# Designing a minibinder against a gp53-like domain

A tryptophan near the start of the target chain offers a broad aromatic face at this binding site, with a phenylalanine close by on the same strand. The target is a gp53-like domain-containing protein from Negativicoccus succinicivorans, and the binder is an 89-residue, three-helix miniprotein.

Target sequence: MFQWGCVPLYSTRVSKTKTGYFPMTFPSSCYNVSVTAYGPNSTSGDKDDWYLHVTSFSRSSVTVVVASPSSDKFVDTSGAYFYYFAIGM

Starting binder: DGAEKLSEKMAEDYMKLIQQFIKENGKAPSQEDKADIFMKVMAKYSHRLKEVYEELVRLFERQLRENGVDEDEVKLEVEAFIDMFRAAQ

Modelled complex:
Amino acid sequence: MFQWGCVPLYSTRVSKTKTGYFPMTFPSSCYNVSVTAYGPNSTSGDKDDWYLHVTSFSRSSVTVVVASPSSDKFVDTSGAYFYYFAIGM
Amino acid sequence: DGAEKLSEKMAEDYMKLIQQFIKENGKAPSQEDKADIFMKVMAKYSHRLKEVYEELVRLFERQLRENGVDEDEVKLEVEAFIDMFRAAQ
Repeated sequence: MFQWGCVPLYSTRVSKTKTGYFPMTFPSSCYNVSVTAYGPNSTSGDKDDWYLHVTSFSRSSVTVVVASPSSDKFVDTSGAYFYYFAIGM
Repeated sequence: DGAEKLSEKMAEDYMKLIQQFIKENGKAPSQEDKADIFMKVMAKYSHRLKEVYEELVRLFERQLRENGVDEDEVKLEVEAFIDMFRAAQ
């Protein structure tokens, strides 16, 4: 079973988690989830860069953390998304 | 169900392309390689995805609500999901 989605990110503080849900629950298990961050106001490079890590996934969902190089830095993810695709059975 | 069957067929093709990649390159695909393979599968099935599109949106809405996602966030996530298809134009 092959599933994909796009999950909006809200403004967040460092290390905030976000969960995206798959359209369908895998009957047995989710084997793998790949994620890609996308920012519509991509001023990449010099500004408050942020990044994603997948922290967990289940038969129905994927959870990421939104992180910044600075622990106290406000991360502006307004209008940004993450895309995912998931494989399982 | 048409969306579920299509999802299973897409997963078969994705796994075949992953196996081919490993055989040809002697190593596991990177995240970028997986994204490229994902895009190939999406392109191959784009016409059939249009046929099940409304079913996928209904399934996605139900999944979000069953997991307690509030209605404002449901609308945002559904719009993002639909926009992925609309960008293929």

All structures here are computer models, and every effect on binding is predicted from them, not measured.

At the outset, binder helices 1 and 2 cover target Met1, Phe2 and Trp4. Helix 2 continues past target residues 21 to 25, and helix 3 runs from target Tyr10 back to Trp4. Substitutions are always in the binder. Each candidate is built from and compared with the working design, the best one so far, and is set aside unless it does better.

## The aromatic patch and target Tyr21

What does p.Tyr14Phe/p.Met42Ile/p.Asn67Gln do to the starting design? It is predicted to impair binding. Each new side chain keeps its partners: binder Phe14 meets target Phe2, Phe85 and Ile87, binder Ile42 meets target Trp4, and binder Gln67 meets target Tyr21. However, binder Leu56 and Phe81 lose touch with the tryptophan. Looser packing there may be the cost, though no single substitution can be blamed.

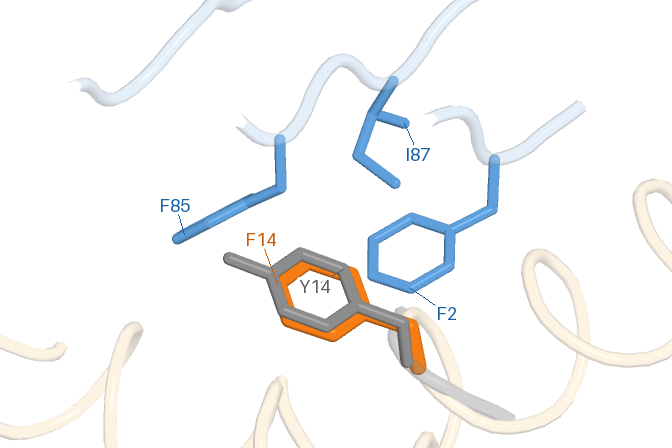
The p.Tyr14Phe site, with the old side chain in gray, the new one in orange and target Phe2, Phe85 and Ile87 in blue. In every panel, a dashed line is a polar contact in that particular model; the text counts only contacts that most of the models share.

How does p.Lys34Tyr/p.Leu64Tyr, both in helix 2, compare? It scores below the working design. Binder Lys34 only grazed the target, and its replacement finds no lasting partner. Binder Tyr64 adds contact with target Gly20 and a hydrogen bond to the backbone of target Tyr21. Losses elsewhere, at target Trp4 and Pro23, may outweigh these gains.

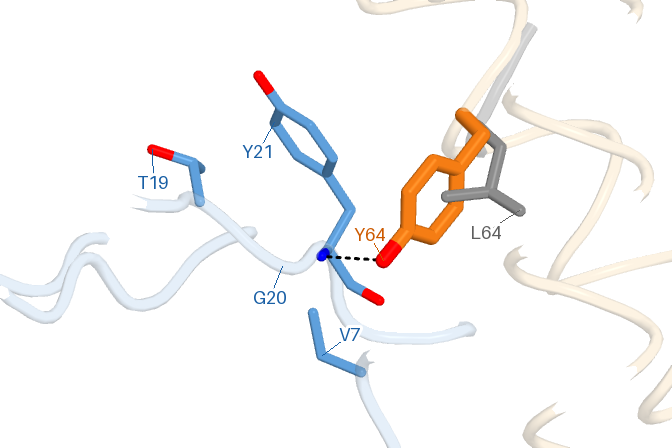
The p.Leu64Tyr site beside target Val7, Thr19, Gly20 and Tyr21.

What follows from p.Val69Ala, in the loop after helix 2? The candidate ranks about level. Alanine no longer reaches target Tyr21 as valine did, suggesting that this contact is dispensable. The salt bridge to target Lys18 also passes from binder Glu73 to Glu77. The working design keeps its valine.

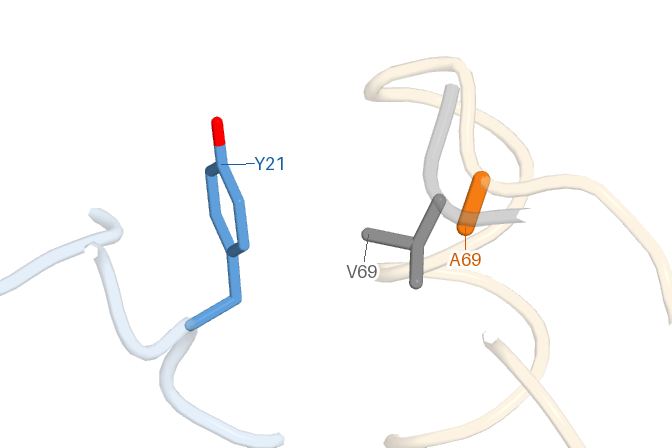
The p.Val69Ala site next to target Tyr21.

And p.Leu64Val on its own? Predicted binding is essentially unchanged. Valine rests against target Tyr21 just as leucine did, so a shorter aliphatic side chain seems sufficient here. With nothing gained, leucine stays.

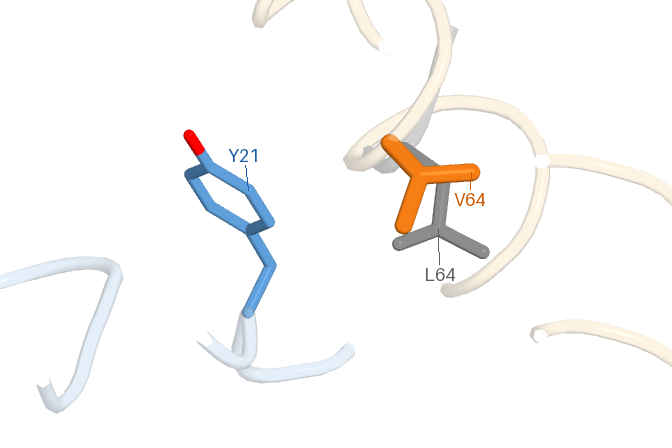
The p.Leu64Val site next to target Tyr21.

Where does p.Met10Leu/p.Leu49Asn/p.Leu64Phe land? It ranks far worse, and the model cannot place the binder reliably. Previously, binder Met10 touched target Phe2 and Trp4, binder Leu49 touched Trp4, and binder Leu64 touched target Tyr21. A polar asparagine beside the tryptophan and a bulky ring at position 64 are both plausible liabilities, but their effects cannot be separated.

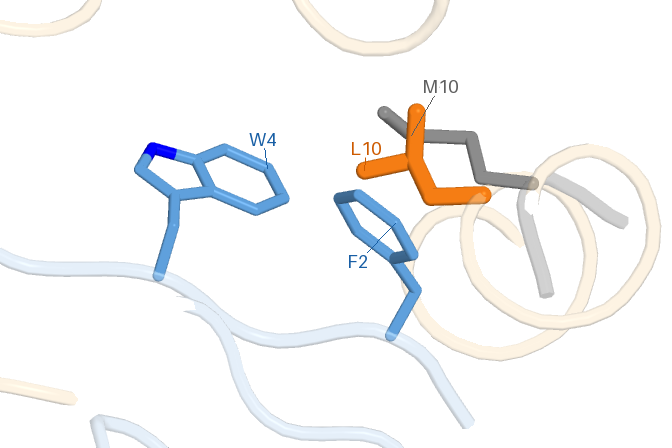
The p.Met10Leu site, overlaid on the earlier design's pose, with target Phe2 and Trp4.

## The polar contacts and the rim

What is the effect of p.Gln63Met/p.Glu73Gln/p.Phe85Tyr? The combination is predicted to weaken binding. Binder Gln63 made hydrogen bonds to target Thr25 and the backbone of target Phe22, whereas methionine simply lies against target Tyr21, Met24, Thr25 and Ser60. Binder Gln73 trades the salt bridge to target Lys18 for a hydrogen bond to target Tyr10, although binder Glu77 takes over the bridge. Binder Tyr85 also loses the old contact with target Trp4. The missing glutamine bonds or the missing aromatic contact could account for the drop.

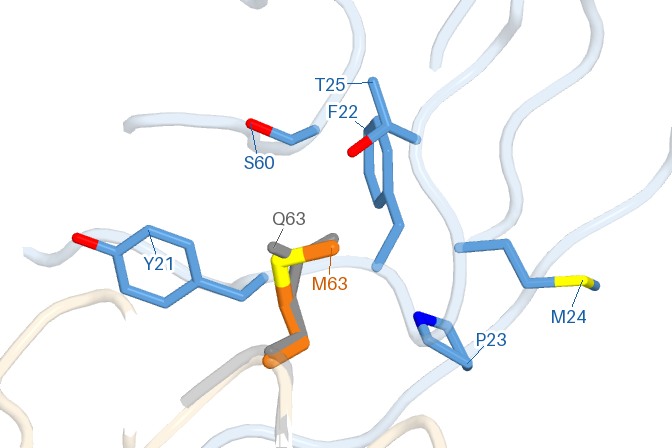
The p.Gln63Met site among target Tyr21, Phe22, Pro23, Met24, Thr25 and Ser60.

How does p.Ala11Gly/p.Gln63Ile/p.Phe81Tyr fare? It ranks worse, with a docking arrangement too uncertain to interpret. Binder Ala11 had been against target Met1 and Phe2, and binder Phe81 against target Trp4, Gly5 and Pro23. Glycine can loosen a helix, isoleucine cannot supply glutamine's side-chain hydrogen bonds, and tyrosine brings a hydroxyl into nonpolar surroundings. Any of these could contribute.

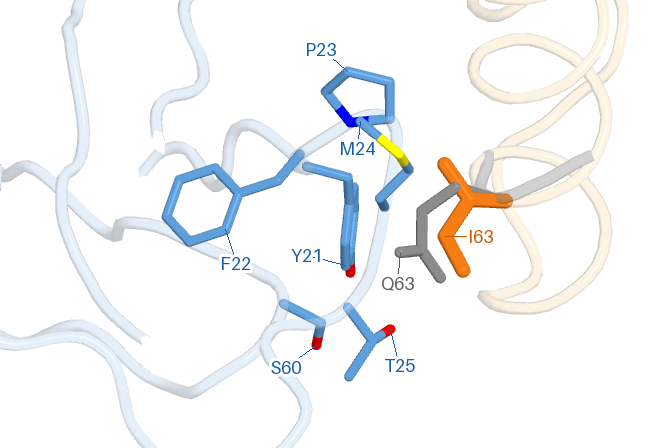
The p.Gln63Ile site with target residues Tyr21 through Thr25 and Ser60.

What comes of p.Glu4Met/p.Glu8Tyr/p.Leu76Tyr? It scores about the same as the working design and is not kept. Binder Met4 reaches target Met24 as well as Met1, and binder Tyr8 settles against Met1, which glutamate only brushed. Binder Tyr76 adds target Pro8 to its contact with Tyr10. Contacts at target Cys6 and Trp4 slip away, however, so extra surface at the rim may merely offset losses nearer the center.

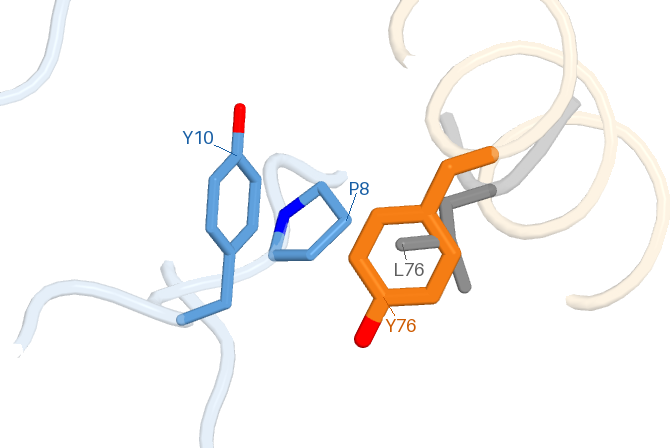
The p.Leu76Tyr site beside target Pro8 and Tyr10.

What about p.Ala3Ser/p.Leu76Met? This pair is predicted to diminish binding, and no dependable model of the complex emerges. Binder Ala3 had only skimmed target Met24, while binder Leu76 lay against target Tyr10. Those peripheral contacts do not explain the result.

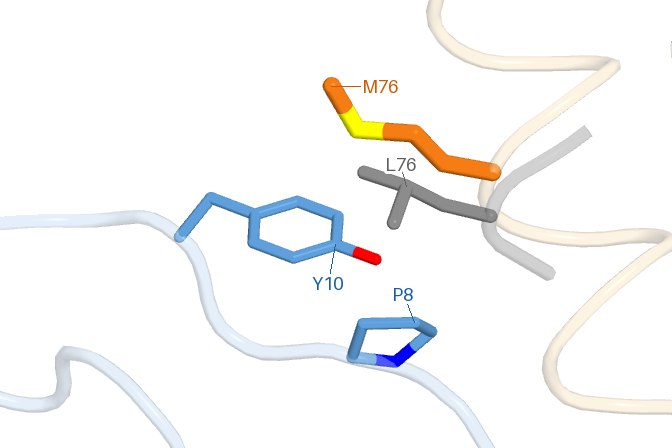
The p.Leu76Met site beside target Pro8 and Tyr10.

## Helix 3 and the margins of the site

What happens with p.Ala80Leu, in helix 3? It is predicted to improve binding and is carried into the working design. Alanine touched target Cys6 and Tyr81, whereas leucine spans target Cys6 and Pro8. The larger nonpolar side chain probably fills space along this strand that a methyl group left open. The gain comes even though binder Leu76 loses contact with target Tyr10.

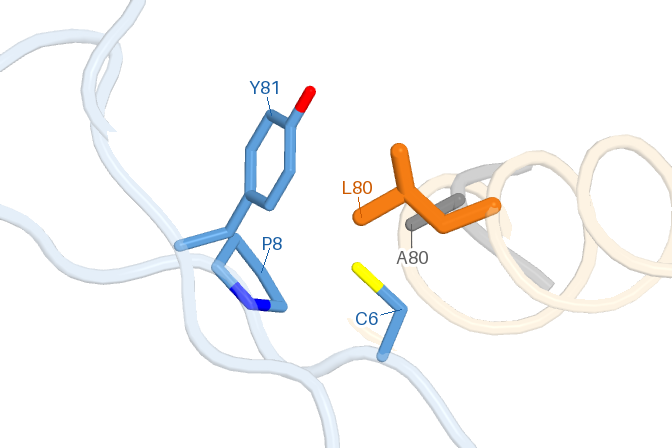
The p.Ala80Leu site with target Cys6, Pro8 and Tyr81.

How does p.Glu4His/p.Leu64Gly perform on that background? It scores below the working design. Binder His4 keeps target Met1 and adds Met24, but binder Gly64 has no side chain to lay against target Tyr21. Binder Phe81 also leaves target Pro23, and binder Met84 leaves target Gly5. Lost packing and a more flexible helix 2 are reasonable suspects, though histidine is not cleared.

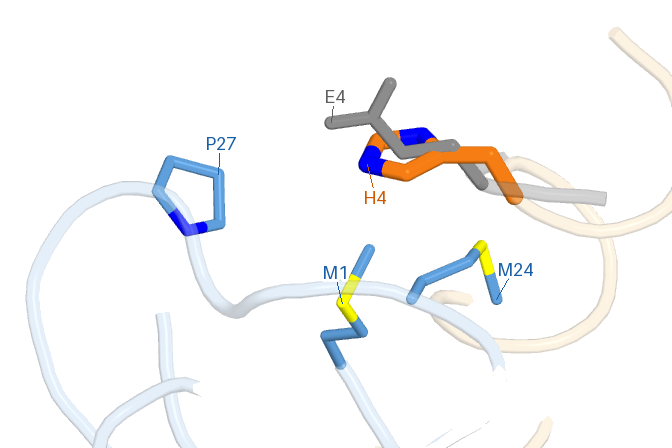
The p.Glu4His site near target Met1, Met24 and Pro27.

What does p.Gln31Ile/p.Leu59Ile/p.Glu73Lys bring? The candidate ranks worse. Binder position 31 stays marginal, and binder Ile59 only grazes target Pro23 and Met24, where leucine sat firmly against Met24. Binder Lys73 touches target Tyr10 but cannot keep the salt bridge to target Lys18. Placing like charges near each other may add to the cost of the looser packing.

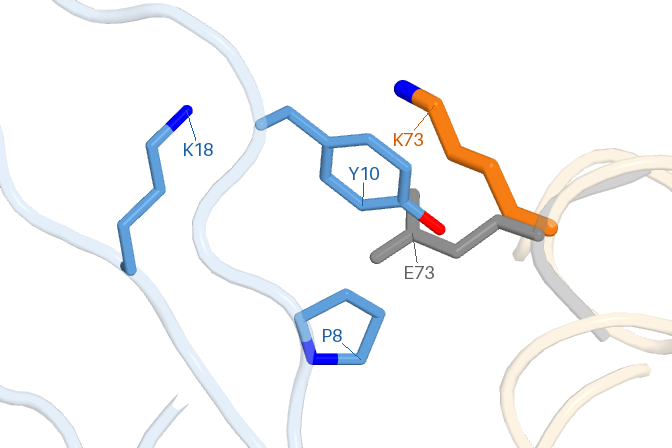
The p.Glu73Lys site with target Pro8, Tyr10 and Lys18.

How does p.Leu64Trp alone affect the design? It is predicted to impair binding severely. Leucine lay against target Tyr21, but with tryptophan the model finds no trustworthy placement for the binder. The large ring is probably too bulky for this position. That reading fits the tolerance for valine and the poorer showing of the candidates carrying tyrosine or phenylalanine here, although those had other substitutions too.

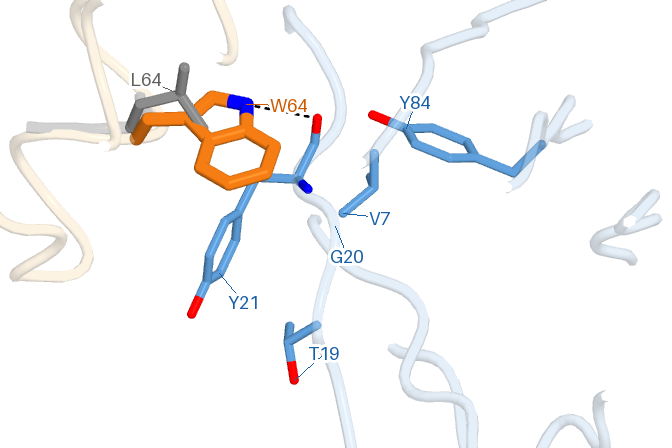
The p.Leu64Trp site with target Val7, Thr19, Gly20, Tyr21 and Tyr84.

And p.Ala3Leu, at the start of helix 1? It scores below the working design. Leucine turns alanine's faint touch on target Met24 into a steady contact, and binder Leu56 gains target Pro23. The contacts do not explain the decline, a reminder that touching more of the target need not help.

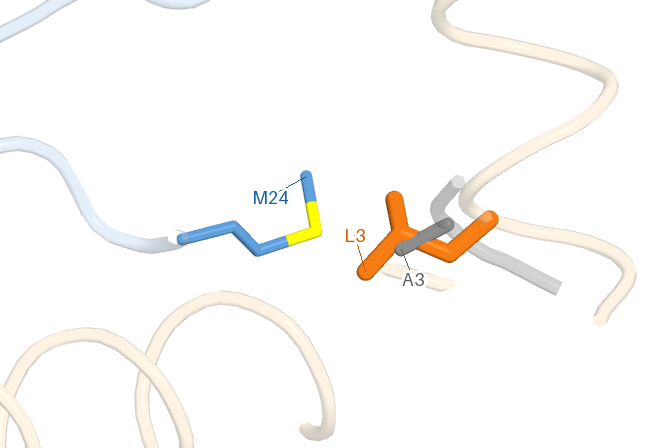
The p.Ala3Leu site next to target Met24.

## The first strand and the Pro23 loop

What is the outcome of p.Ser7Leu/p.Phe60Tyr? The pair is predicted to boost binding, and both substitutions enter the working design. Binder Leu7 gives up serine's side-chain hydrogen bond to the backbone of target Phe2 but keeps the bond between the two backbones. It still touches target Met1 and now reaches Trp4 and Met24, while binder Tyr60 retains target Pro23. Leucine suits these greasy surroundings, but the gain belongs to the pair, since neither substitution is tested alone.

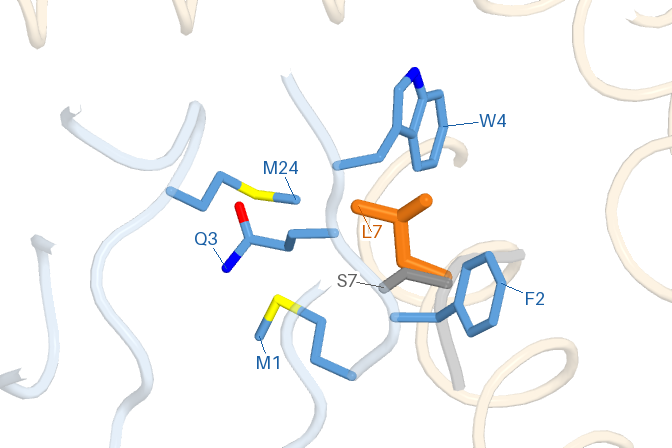
The p.Ser7Leu site with target Met1, Phe2, Gln3, Trp4 and Met24.

How does p.Leu7Ile/p.Glu77Asn compare with that design? It ranks far worse. Binder Ile7 touches target Met1, Phe2 and Trp4, but loses target Met24 and the backbone hydrogen bond to Phe2, which both serine and leucine made. Branching close to the backbone may prevent that approach. Binder Asn77 still meets target Pro8, yet its lost charge and poorer fit to a helix could also matter.

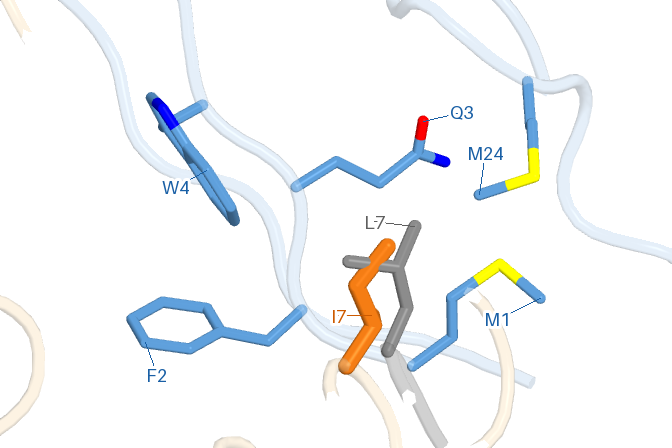
The p.Leu7Ile site with target Met1, Phe2, Gln3, Trp4 and Met24.

What does p.Phe38Leu/p.Phe81Leu do? It is predicted to weaken binding greatly. Both binder phenylalanines had touched target Trp4. Binder Leu38 keeps target Phe2 and Phe85 but falls short of the tryptophan, and binder Leu81 holds neither Trp4 nor target Pro23. The smaller side chains probably leave a gap at the center of the interface, though the share of each is unknown.

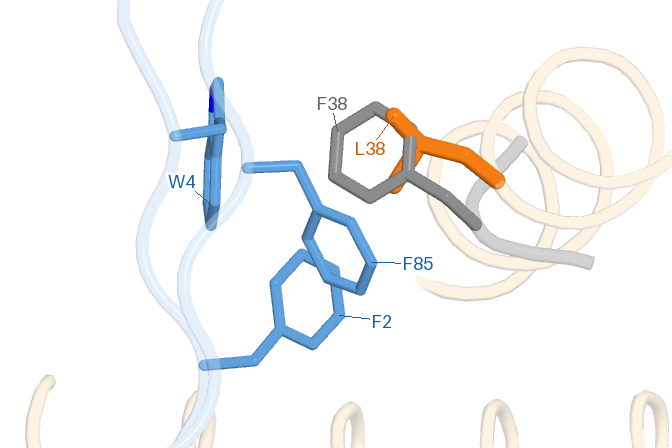
The p.Phe38Leu site with target Phe2, Trp4 and Phe85.

Where does p.Met39Phe/p.Leu59Ala/p.Tyr60Leu, all in helix 2, stand? It scores above the working design, and all three substitutions are kept. Binder Phe39 just brushes target Phe85, where methionine had no lasting contact. Binder Ala59 touches target Pro23 as well as Met24 despite its smaller size, and binder Leu60 keeps Pro23. Elsewhere, binder Ala35 gains target Phe85 as binder Tyr14 loses it. Less bulk may let the helix sit closer to the loop, but no substitution earns the credit alone.

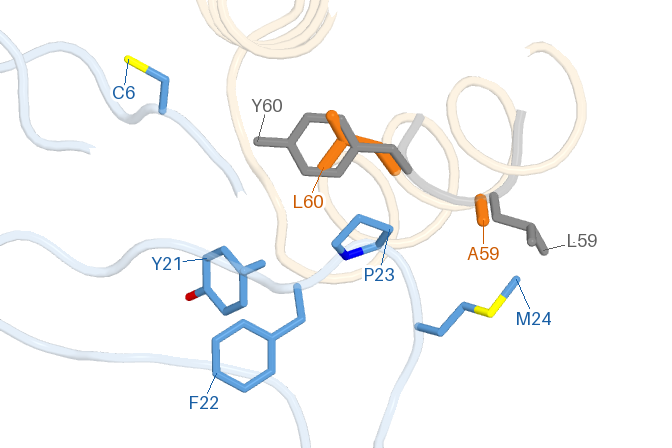
The p.Tyr60Leu and p.Leu59Ala sites with target Cys6, Tyr21, Phe22, Pro23 and Met24.

What results from p.Ala11Ile, in helix 1? It is predicted to diminish binding. Alanine nestled against target Met1 and Phe2, whereas isoleucine loses both and meets target Ile87 instead. Binder Met42 also leaves target Phe2, and new contacts with target Trp4 do not appear to compensate. The space seems too tight for a branched side chain.

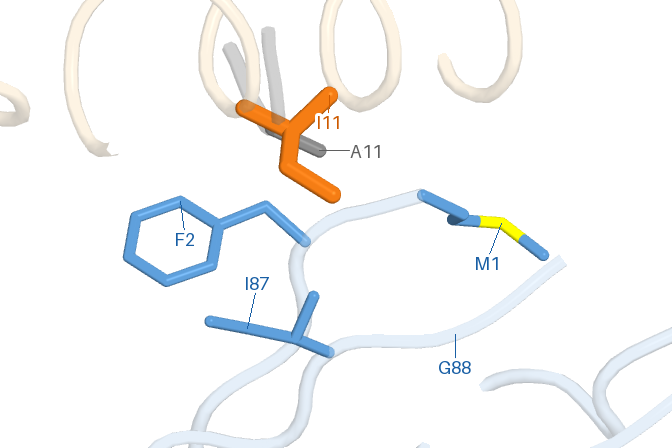
The p.Ala11Ile site with target Met1, Phe2, Ile87 and Gly88.

## The whole interface

The best design carries p.Ser7Leu/p.Met39Phe/p.Leu59Ala/p.Phe60Leu/p.Ala80Leu relative to the start. It ranks far better than the starting binder, and its interface is predicted with confidence.

Final binder: DGAEKLLEKMAEDYMKLIQQFIKENGKAPSQEDKADIFFKVMAKYSHRLKEVYEELVRALERQLRENGVDEDEVKLEVELFIDMFRAAQ

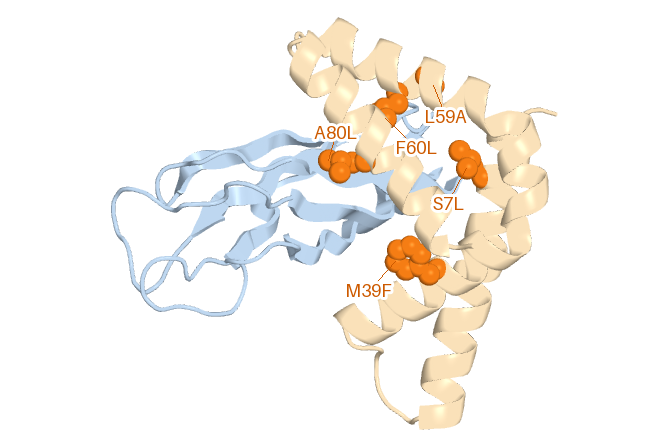
The final complex, with the target in pale blue, the binder in pale orange and the side chains that differ from the start as orange spheres.

The predictions favor a close nonpolar fit around target Phe2 and Trp4. Binder Phe38 and Phe81 supply aromatic rings, supported by Met42, Leu49, Leu56 and Met84, and shrinking both rings together is costly. Along the target's first strand, the favored arrangement has leucine at binder position 7, its backbone hydrogen bond to target Phe2 intact, and alanine at 11. Leucine at binder position 80, against target Cys6 and Pro8, is the one gain traced to a single substitution.

Near target Pro23 and Met24, the models prefer compact side chains, with binder Ala59 and Leu60 tested alongside Phe39. Target Tyr21 is suited by leucine or valine at binder position 64. Binder Gln63, bonded to target Phe22 and Thr25, and a glutamate near target Lys18 look worth keeping, although that evidence comes from combined substitutions.

The predictions argue against tryptophan at binder position 64, isoleucine at 11 and leucine at 3. Less certainly, they disfavor isoleucine at 7, glycine in the contacting helices and a positive charge beside target Lys18. Extra bulk at the rim brings no evident benefit, so a snug center deserves priority.